# Side-chain replacements in a minibinder against a HicB family antitoxin

The target, a HicB family antitoxin from Lachnospiraceae, presents a chemically mixed site. Its strands and an adjoining helix carry aliphatic and aromatic side chains interspersed with glutamates and amides. A binder has to cover the nonpolar surface without leaving those polar groups short of partners.

Target sequence: MLYEANIYQMKVEEHTFWVAESKVLKGCVGQGNSSDEAIKELEENEKEWINTAREFNIPIPPNSVKREKNYSGKITLRMSPYIHKRASEYAETLDISLNQYINDALSEYNEKIYHSFNDSSHNQSLMTSNIIDFNYTKSKPVSIITQFNDVEEK

Starting binder, 83 residues: SEFIEKIIKLIDEYIEKNNSDALIELREIVKEAKSVEDAKERIKEFNKKLMIKYGILGDDSYRKHYILIRHYLKELLEELDKQ

Structure prediction before any mutation:
Amino acid sequence: MLYEANIYQMKVEEHTFWVAESKVLKGCVGQGNSSDEAIKELEENEKEWINTAREFNIPIPPNSVKREKNYSGKITLRMSPYIHKRASEYAETLDISLNQYINDALSEYNEKIYHSFNDSSHNQSLMTSNIIDFNYTKSKPVSIITQFNDVEEK
Amino acid sequence: SEFIEKIIKLIDEYIEKNNSDALIELREIVKEAKSVEDAKERIKEFNKKLMIKYGILGDDSYRKHYILIRHYLKELLEELDKQ
Repeated sequence: MLYEANIYQMKVEEHTFWVAESKVLKGCVGQGNSSDEAIKELEENEKEWINTAREFNIPIPPNSVKREKNYSGKITLRMSPYIHKRASEYAETLDISLNQYINDALSEYNEKIYHSFNDSSHNQSLMTSNIIDFNYTKSKPVSIITQFNDVEEK
Repeated sequence: SEFIEKIIKLIDEYIEKNNSDALIELREIVKEAKSVEDAKERIKEFNKKLMIKYGILGDDSYRKHYILIRHYLKELLEELDKQ
């Protein structure tokens, strides 16, 4: 992954799915039925975002994160037998692997922690974006088709 | 073909839930598909066009709409993969 991302669940109408949203690449998102699937799709879409931005002479943000440590994504995890049992039972009930269950749980907890640090003083920008309701779509999407044709032909 | 008609029916259901000019355009693009693989390619190309409009050139006011449309495109691709 080339840029930092927020990973969270989103409900839109009756659908609930995992979203990985770039903090840096405007509108670059990945989504899926698990946090890992959303992250993988975001990684693919970062490449497409960059290629498209070059094509349209849109500035590409520098990779703002200098990695001082590489993370393999592989760890040895020790947990209490009780937590292990409950996680395994819930994963089975949800028809997912224990590995997927743990990754989804950590992704959710990471987002919870992120919001606990950021809710007190930076909520104003989120309030503006939270006004948008999908029920308004009848009045907005008309220009997307026209702009598509203009942009793609260039 | 019978499978393209099933995909069109799904798109019509999406339009009924969320009346979107993007979904109407998608419907017409998929109607002209010659095969399952052609339909998949058309849907993937349409997704790239959406990224330009809503992602790179858009603002936060369209973000939830864009994410919902992407979800519908993934469902269509998954349905096409069942062939």

The starting design approaches this site mainly through its third and fourth helices. Each mutant is built on the current lead and compared with it. All structures, and all gains or losses in binding, are computational predictions that no experiment has checked.

## 1. K48→H, M51→Q, K53→L and Y54→H

Making K48→H, M51→Q, K53→L and Y54→H together is computed to be unfavorable. In helix 3 of the starting binder, K48 forms a salt bridge with target E48, M51 lies against target E48 and W49, and K53 rests on target F148. Y54 has no consistent partner. The mutant cannot be placed reliably on the target, so its contacts are unknown and no single replacement can be blamed.

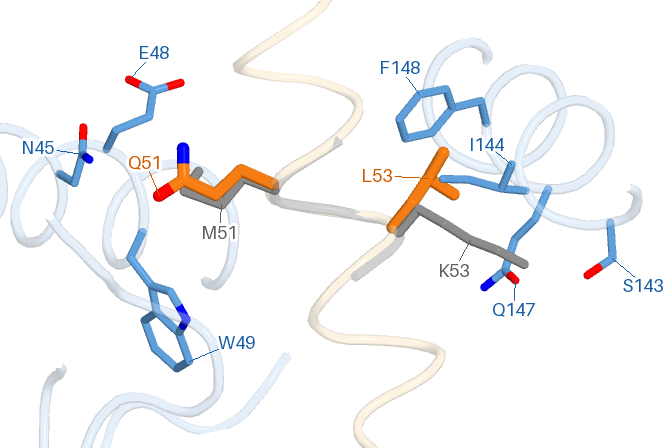
M51→Q and K53→L laid onto the earlier pose near target E48, W49 and F148, with old side chains gray, new ones orange and target residues blue. In every panel, a dashed line is a polar contact in that particular model; the discussion ignores those that don't recur across predictions.

## 2. I56→M and R70→K

The pair I56→M and R70→K is computed to be favorable and becomes the current lead. In helix 3, M56 keeps the isoleucine's contacts with target W49, T52 and I58, reaches A53, and adds a backbone hydrogen bond with target K26. In helix 4, K70 stays against target V29 but gives up the arginine's hydrogen bond to Q31 and salt bridge with E41.

As the pose shifts, binder H71 gains a hydrogen bond to target Q31, while binder K48 loses its salt bridge. Flexible methionine may fill its nonpolar patch better, but neither replacement is tested alone.

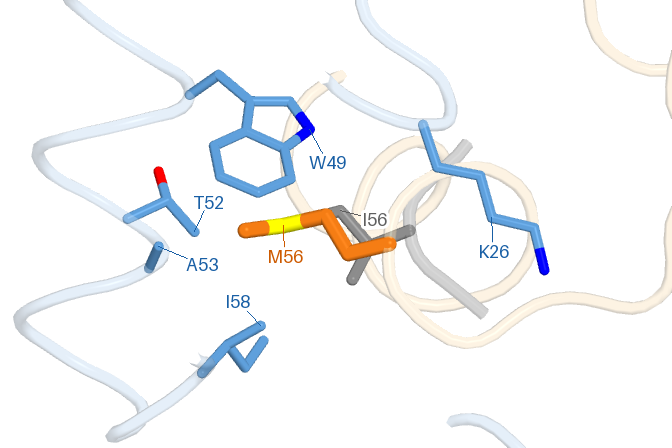
I56→M among target K26, W49, T52, A53 and I58.

## 3. K70→Y

K70→Y is computed to be favorable, and the current lead now carries M56 and Y70. Where lysine meets only target V29, tyrosine lies across V29, Q31 and E41 and hydrogen-bonds to E41 and N45. A ring tipped with a hydroxyl plausibly suits this junction of strand and helix, since it can cover surface and satisfy polar groups at once. The gain comes even though binder R63 trades its salt bridge with target E21 for contact with K26.

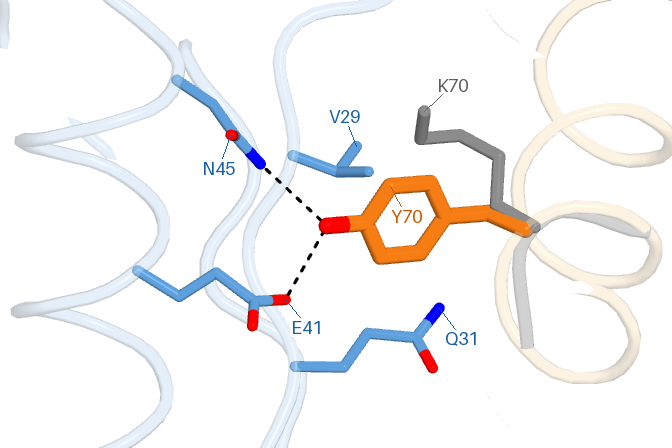
K70→Y beside target V29, Q31, E41 and N45, with the old binder laid onto the new pose.

## 4. K74→Y

One turn farther along helix 4, K74→Y is computed to be unfavorable. Both side chains lie against target Q31 and E41, but only lysine forms a salt bridge with E41. Binder I67 also loses its backbone hydrogen bond to target Q31, although R63 regains target E21. The likely lesson is that covering the glutamate here does not make up for losing its charged partner.

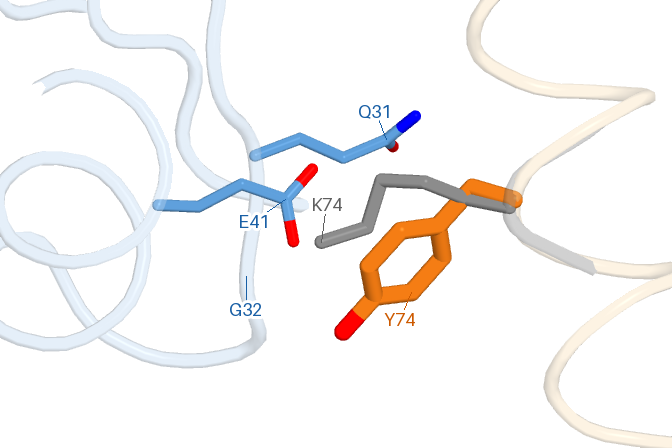
K74→Y near target Q31, G32 and E41, with the old binder laid onto the new pose.

## 5. M51→F

For M51→F, the change is computed to be strongly unfavorable. The helix 3 methionine spans target W49 and T52, whereas phenylalanine touches only W49. Binder K48 also comes away from T52. Both residues at position 51 are nonpolar, so shape is the probable cause: a rigid ring may not settle against the target helix as a flexible chain does.

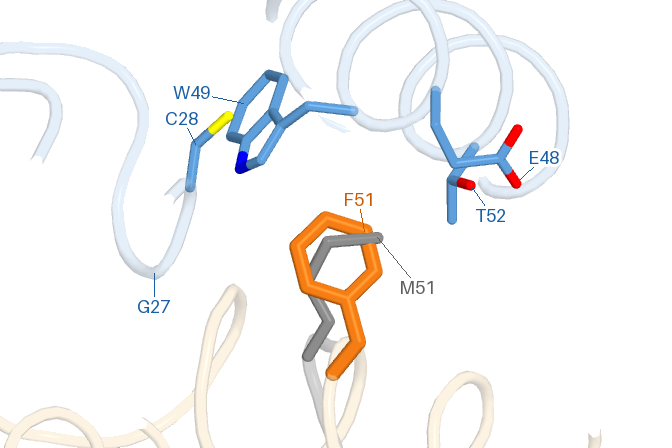
M51→F near target E48, W49 and T52.

## 6. E13→R

Binder replacement E13→R is computed to be neutral, and the current lead stands. Neither side chain at this helix 1 position makes a lasting contact with the target, which probably explains why even a charge reversal is tolerated.

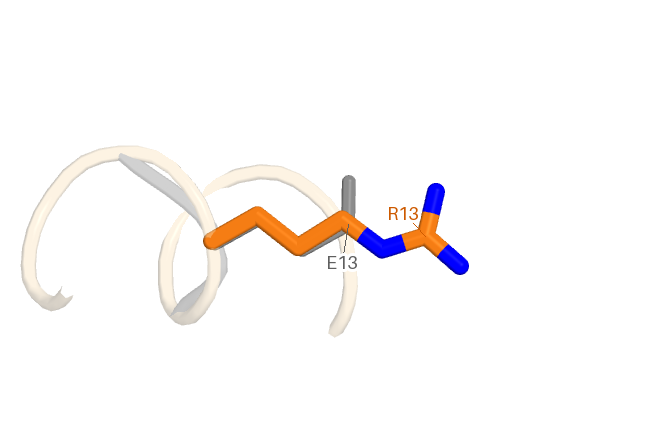
Binder E13→R, with the old binder laid onto the new pose and no target residue close enough to draw.

## 7. N18→D

With N18→D, computed binding is essentially unchanged, and the replacement is not kept. This loop asparagine hydrogen-bonds to target E13 in the starting design, but it has no regular partner in the current lead, and aspartate finds none either. Elsewhere, binder I67 picks up target V19 while Y66 leaves target G27.

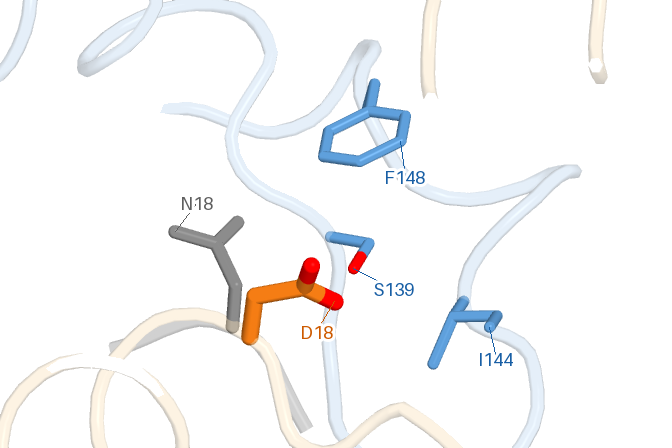
N18→D near target S139, I144 and F148, with the old binder laid onto the new pose.

## 8. L68→A

Shortening the side chain with L68→A is computed to be unfavorable. From helix 4, leucine reaches M10 and V12 on a target strand. Alanine loses both and touches target F134 instead. A methyl group is presumably too small to cover this hydrophobic part of the sheet.

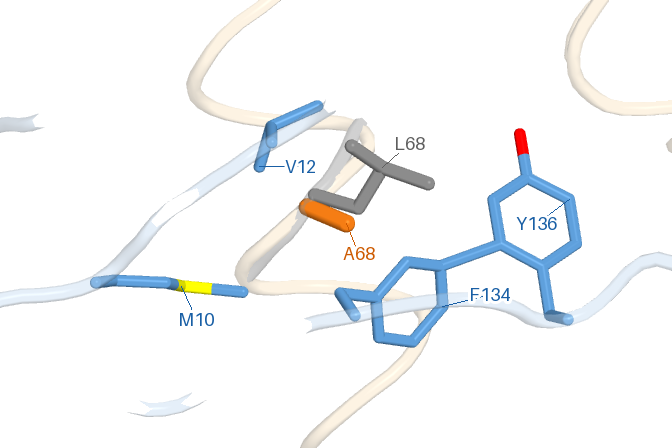
L68→A near target M10, V12 and F134, with the old binder laid onto the new pose.

## 9. K48→E

The charge reversal K48→E is computed to be strongly unfavorable. In the current lead, binder K48 lies along target T52 and pairs with E55. Glutamate can hydrogen-bond to T52, but it puts a negative charge close to E55. Exchanging attraction for repulsion most likely accounts for the loss.

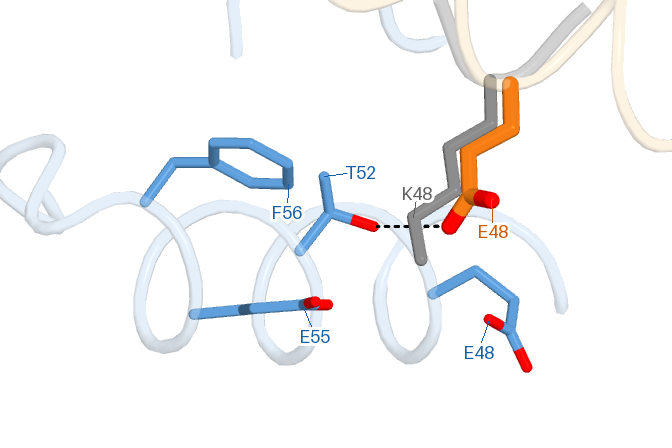
Binder K48→E facing target E48, T52, E55 and F56.

## 10. L68→I and K74→W

Combined, L68→I and K74→W are computed to be strongly unfavorable. Isoleucine keeps target M10 and touches F134, but loses V12. Tryptophan leaves target Q31 and E41, salt bridge included, and rests on G32. These losses echo mutants 8 and 4, suggesting that both the V12 contact and the charge pair matter, though their shares cannot be separated here.

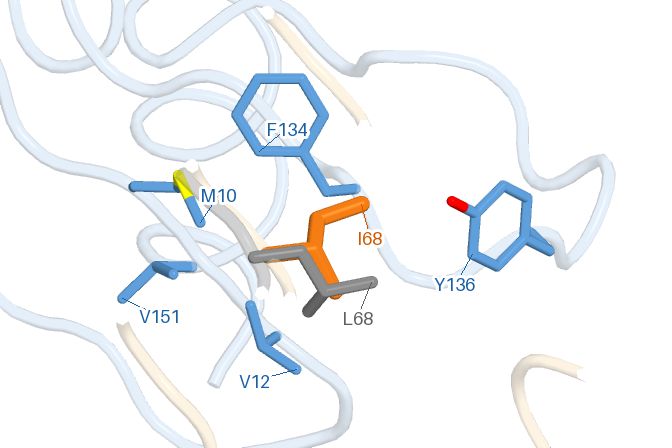
L68→I near target M10, V12 and F134.

## 11. Y14→Q and H71→F

The mutant with Y14→Q and H71→F is computed to be markedly unfavorable. In helix 4, H71 sits against target V12 and F17 and hydrogen-bonds to Q31. Phenylalanine touches F17, Q31 and I144, but loses V12 and cannot make that hydrogen bond. Binder I67 loses its backbone bond to Q31 as well. In helix 1, Q14 meets target I145, where tyrosine has no steady partner. Weaker anchoring at Q31 is a reasonable explanation, but a contribution from Q14 cannot be excluded.

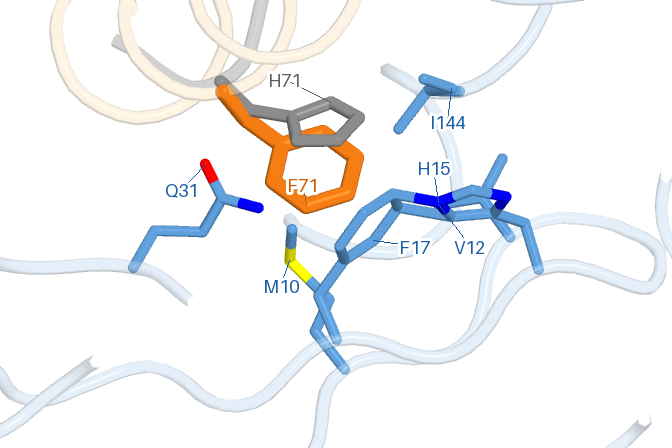
H71→F among target V12, F17, Q31 and I144.

## 12. E13→R, K49→Y, D59→N and E75→L

Together, binder replacements E13→R, K49→Y, D59→N and E75→L are computed to be favorable, and all four enter the current lead. They lie in helix 1, helix 3, a loop and helix 4, respectively. None of the new side chains holds a contact with the target, and of the old ones only E75 grazes it, at H15. In the shifted pose, binder I67 gains target V19 and K17 loses a salt bridge with target E13.

These contacts do not explain the gain. Removing acidic groups might help against a glutamate-rich site, but E13→R alone makes no clear difference in mutant 6.

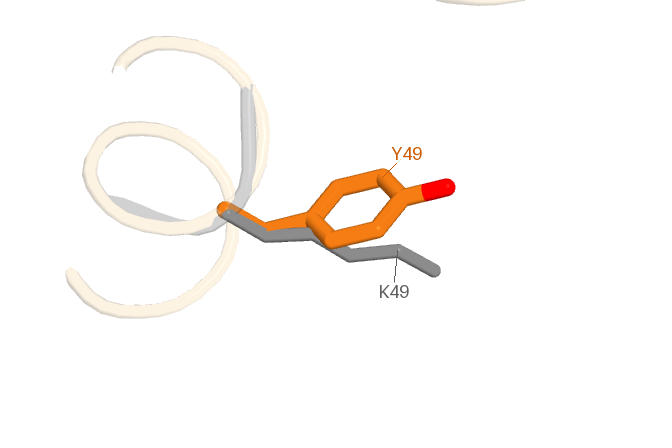
K49→Y, with the old binder laid onto the new pose and no target residue within drawing range.

## 13. L10→I and Y62→E

L10→I with Y62→E is computed to be about neutral and is not carried forward. These binder positions, in helices 1 and 4, lack persistent target contacts before and after. Even within a binding helix, a position without a partner appears to tolerate quite different chemistry.

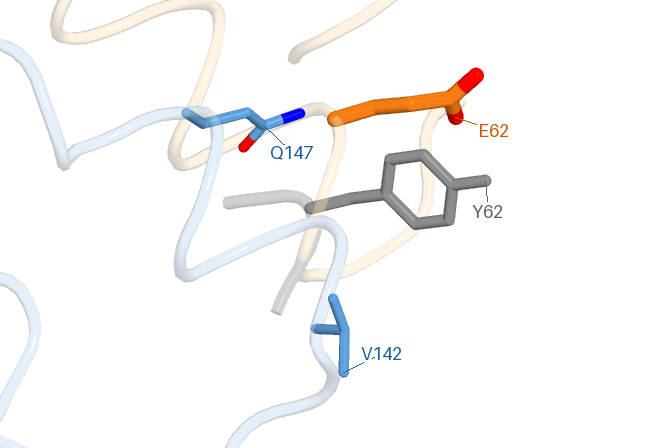
Y62→E near target V142 and Q147.

## 14. K48→E

On the updated lead, K48→E is computed to be unfavorable, though less severely than in mutant 9. Glutamate again hydrogen-bonds to target T52 and replaces the salt bridge to E55 with a close approach of like charges. Binder L68 gains contact with target F134. A penalty in both backgrounds strengthens the electrostatic interpretation.

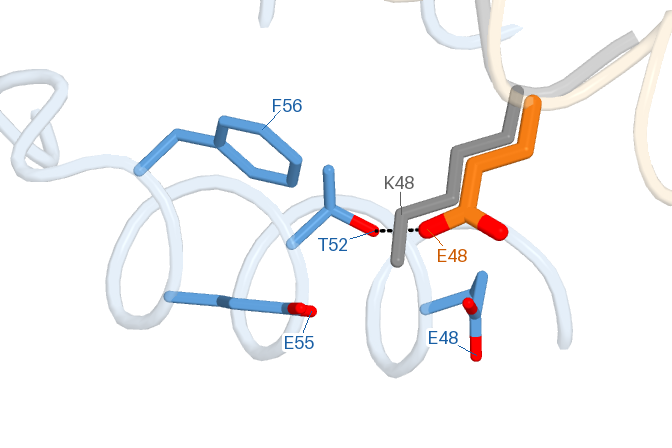
Binder K48→E alongside target E48, T52, E55 and F56.

## 15. N19→D

The computed effect of N19→D is negligible, so the current lead stays. The loop asparagine has no settled target partner, while aspartate touches target S139. That peripheral contact seems to add little.

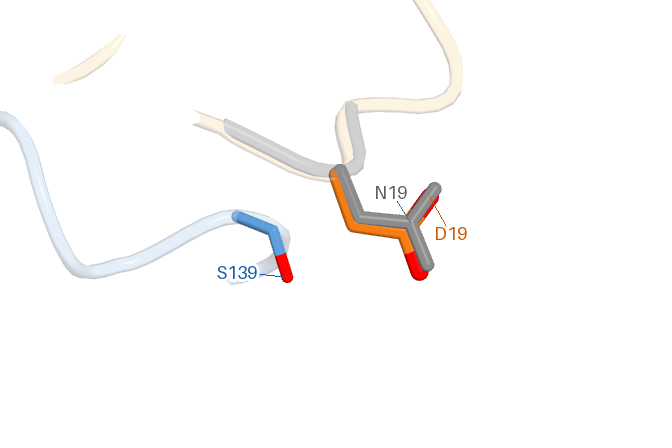
N19→D beside target S139, with the old binder laid onto the new pose.

## 16. K48→Q, Y62→I, Y66→F and K74→R

The set K48→Q, Y62→I, Y66→F and K74→R is computed to be strongly unfavorable. Binder Q48 hydrogen-bonds to target E48 but gives up T52 and the salt bridge with E55. Position 62 remains without a partner, and F66 lies on target G27 as tyrosine does. R74 keeps target Q31 and E41, adding a salt bridge with E37 and a hydrogen bond to the Q31 backbone.

The richer contacts at 74 do not rescue the mutant. Losing the charge at 48 would fit mutants 9 and 14, but this combination does not isolate it.

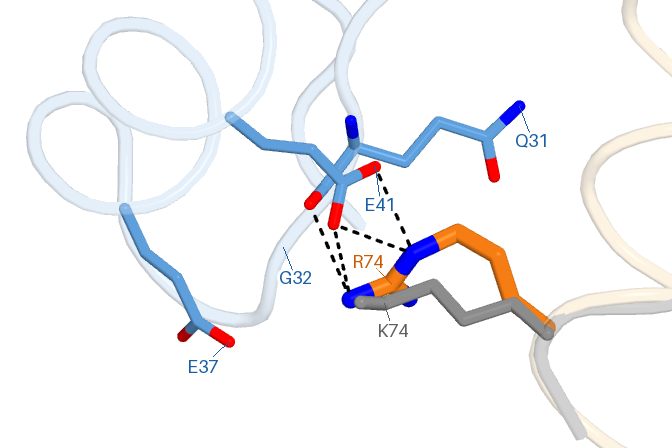
K74→R near target Q31, G32, E37 and E41.

## The final design and what the site prefers

The best design is mutant 12, which differs from the start by E13→R, K49→Y, I56→M, D59→N, R70→Y and E75→L. It is predicted to bind far better than the starting design, with a confidently modelled interface.

Final binder: SEFIEKIIKLIDRYIEKNNSDALIELREIVKEAKSVEDAKERIKEFNKYLMIKYGMLGNDSYRKHYILIYHYLKLLLEELDKQ

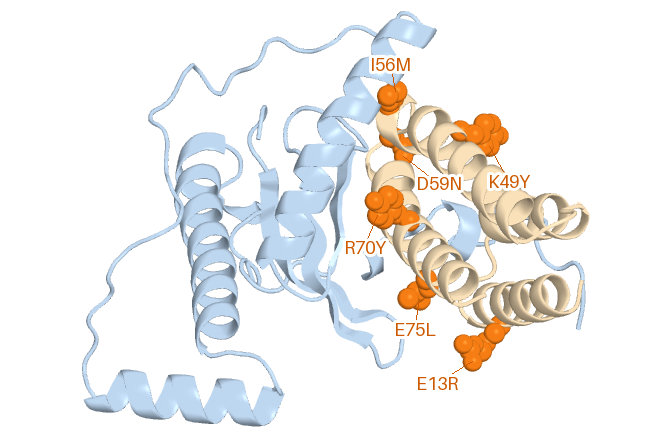
The final complex, with the target pale blue, the binder pale orange and side chains that differ from the start shown as orange spheres.

Along the target helix, the predictions favor nonpolar side chains from binder helix 3: flexible M51 against W49 and T52, and M56, adopted as part of a pair, against W49, A53 and I58. Binder I52, never varied, covers target T52 and F56. Beside this patch, a lysine at binder position 48 pairs with target E55.

On the target strands, the predictions favor a full-length leucine at 68 over M10 and V12, next to the unvaried I67 over V19 and V29. Toward the polar edge they favor rings that can hydrogen-bond, with Y70 reaching target E41 and N45 and, less certainly, H71 reaching Q31. A positive side chain at 74 supplies a charged partner for E41.

The replacements to avoid, by these predictions, are an acid at 48, a phenylalanine at 51, a truncation at 68 and an aromatic in place of the charge at 74. Positions without target contacts are mostly tolerant, although changing several together can still alter predicted binding.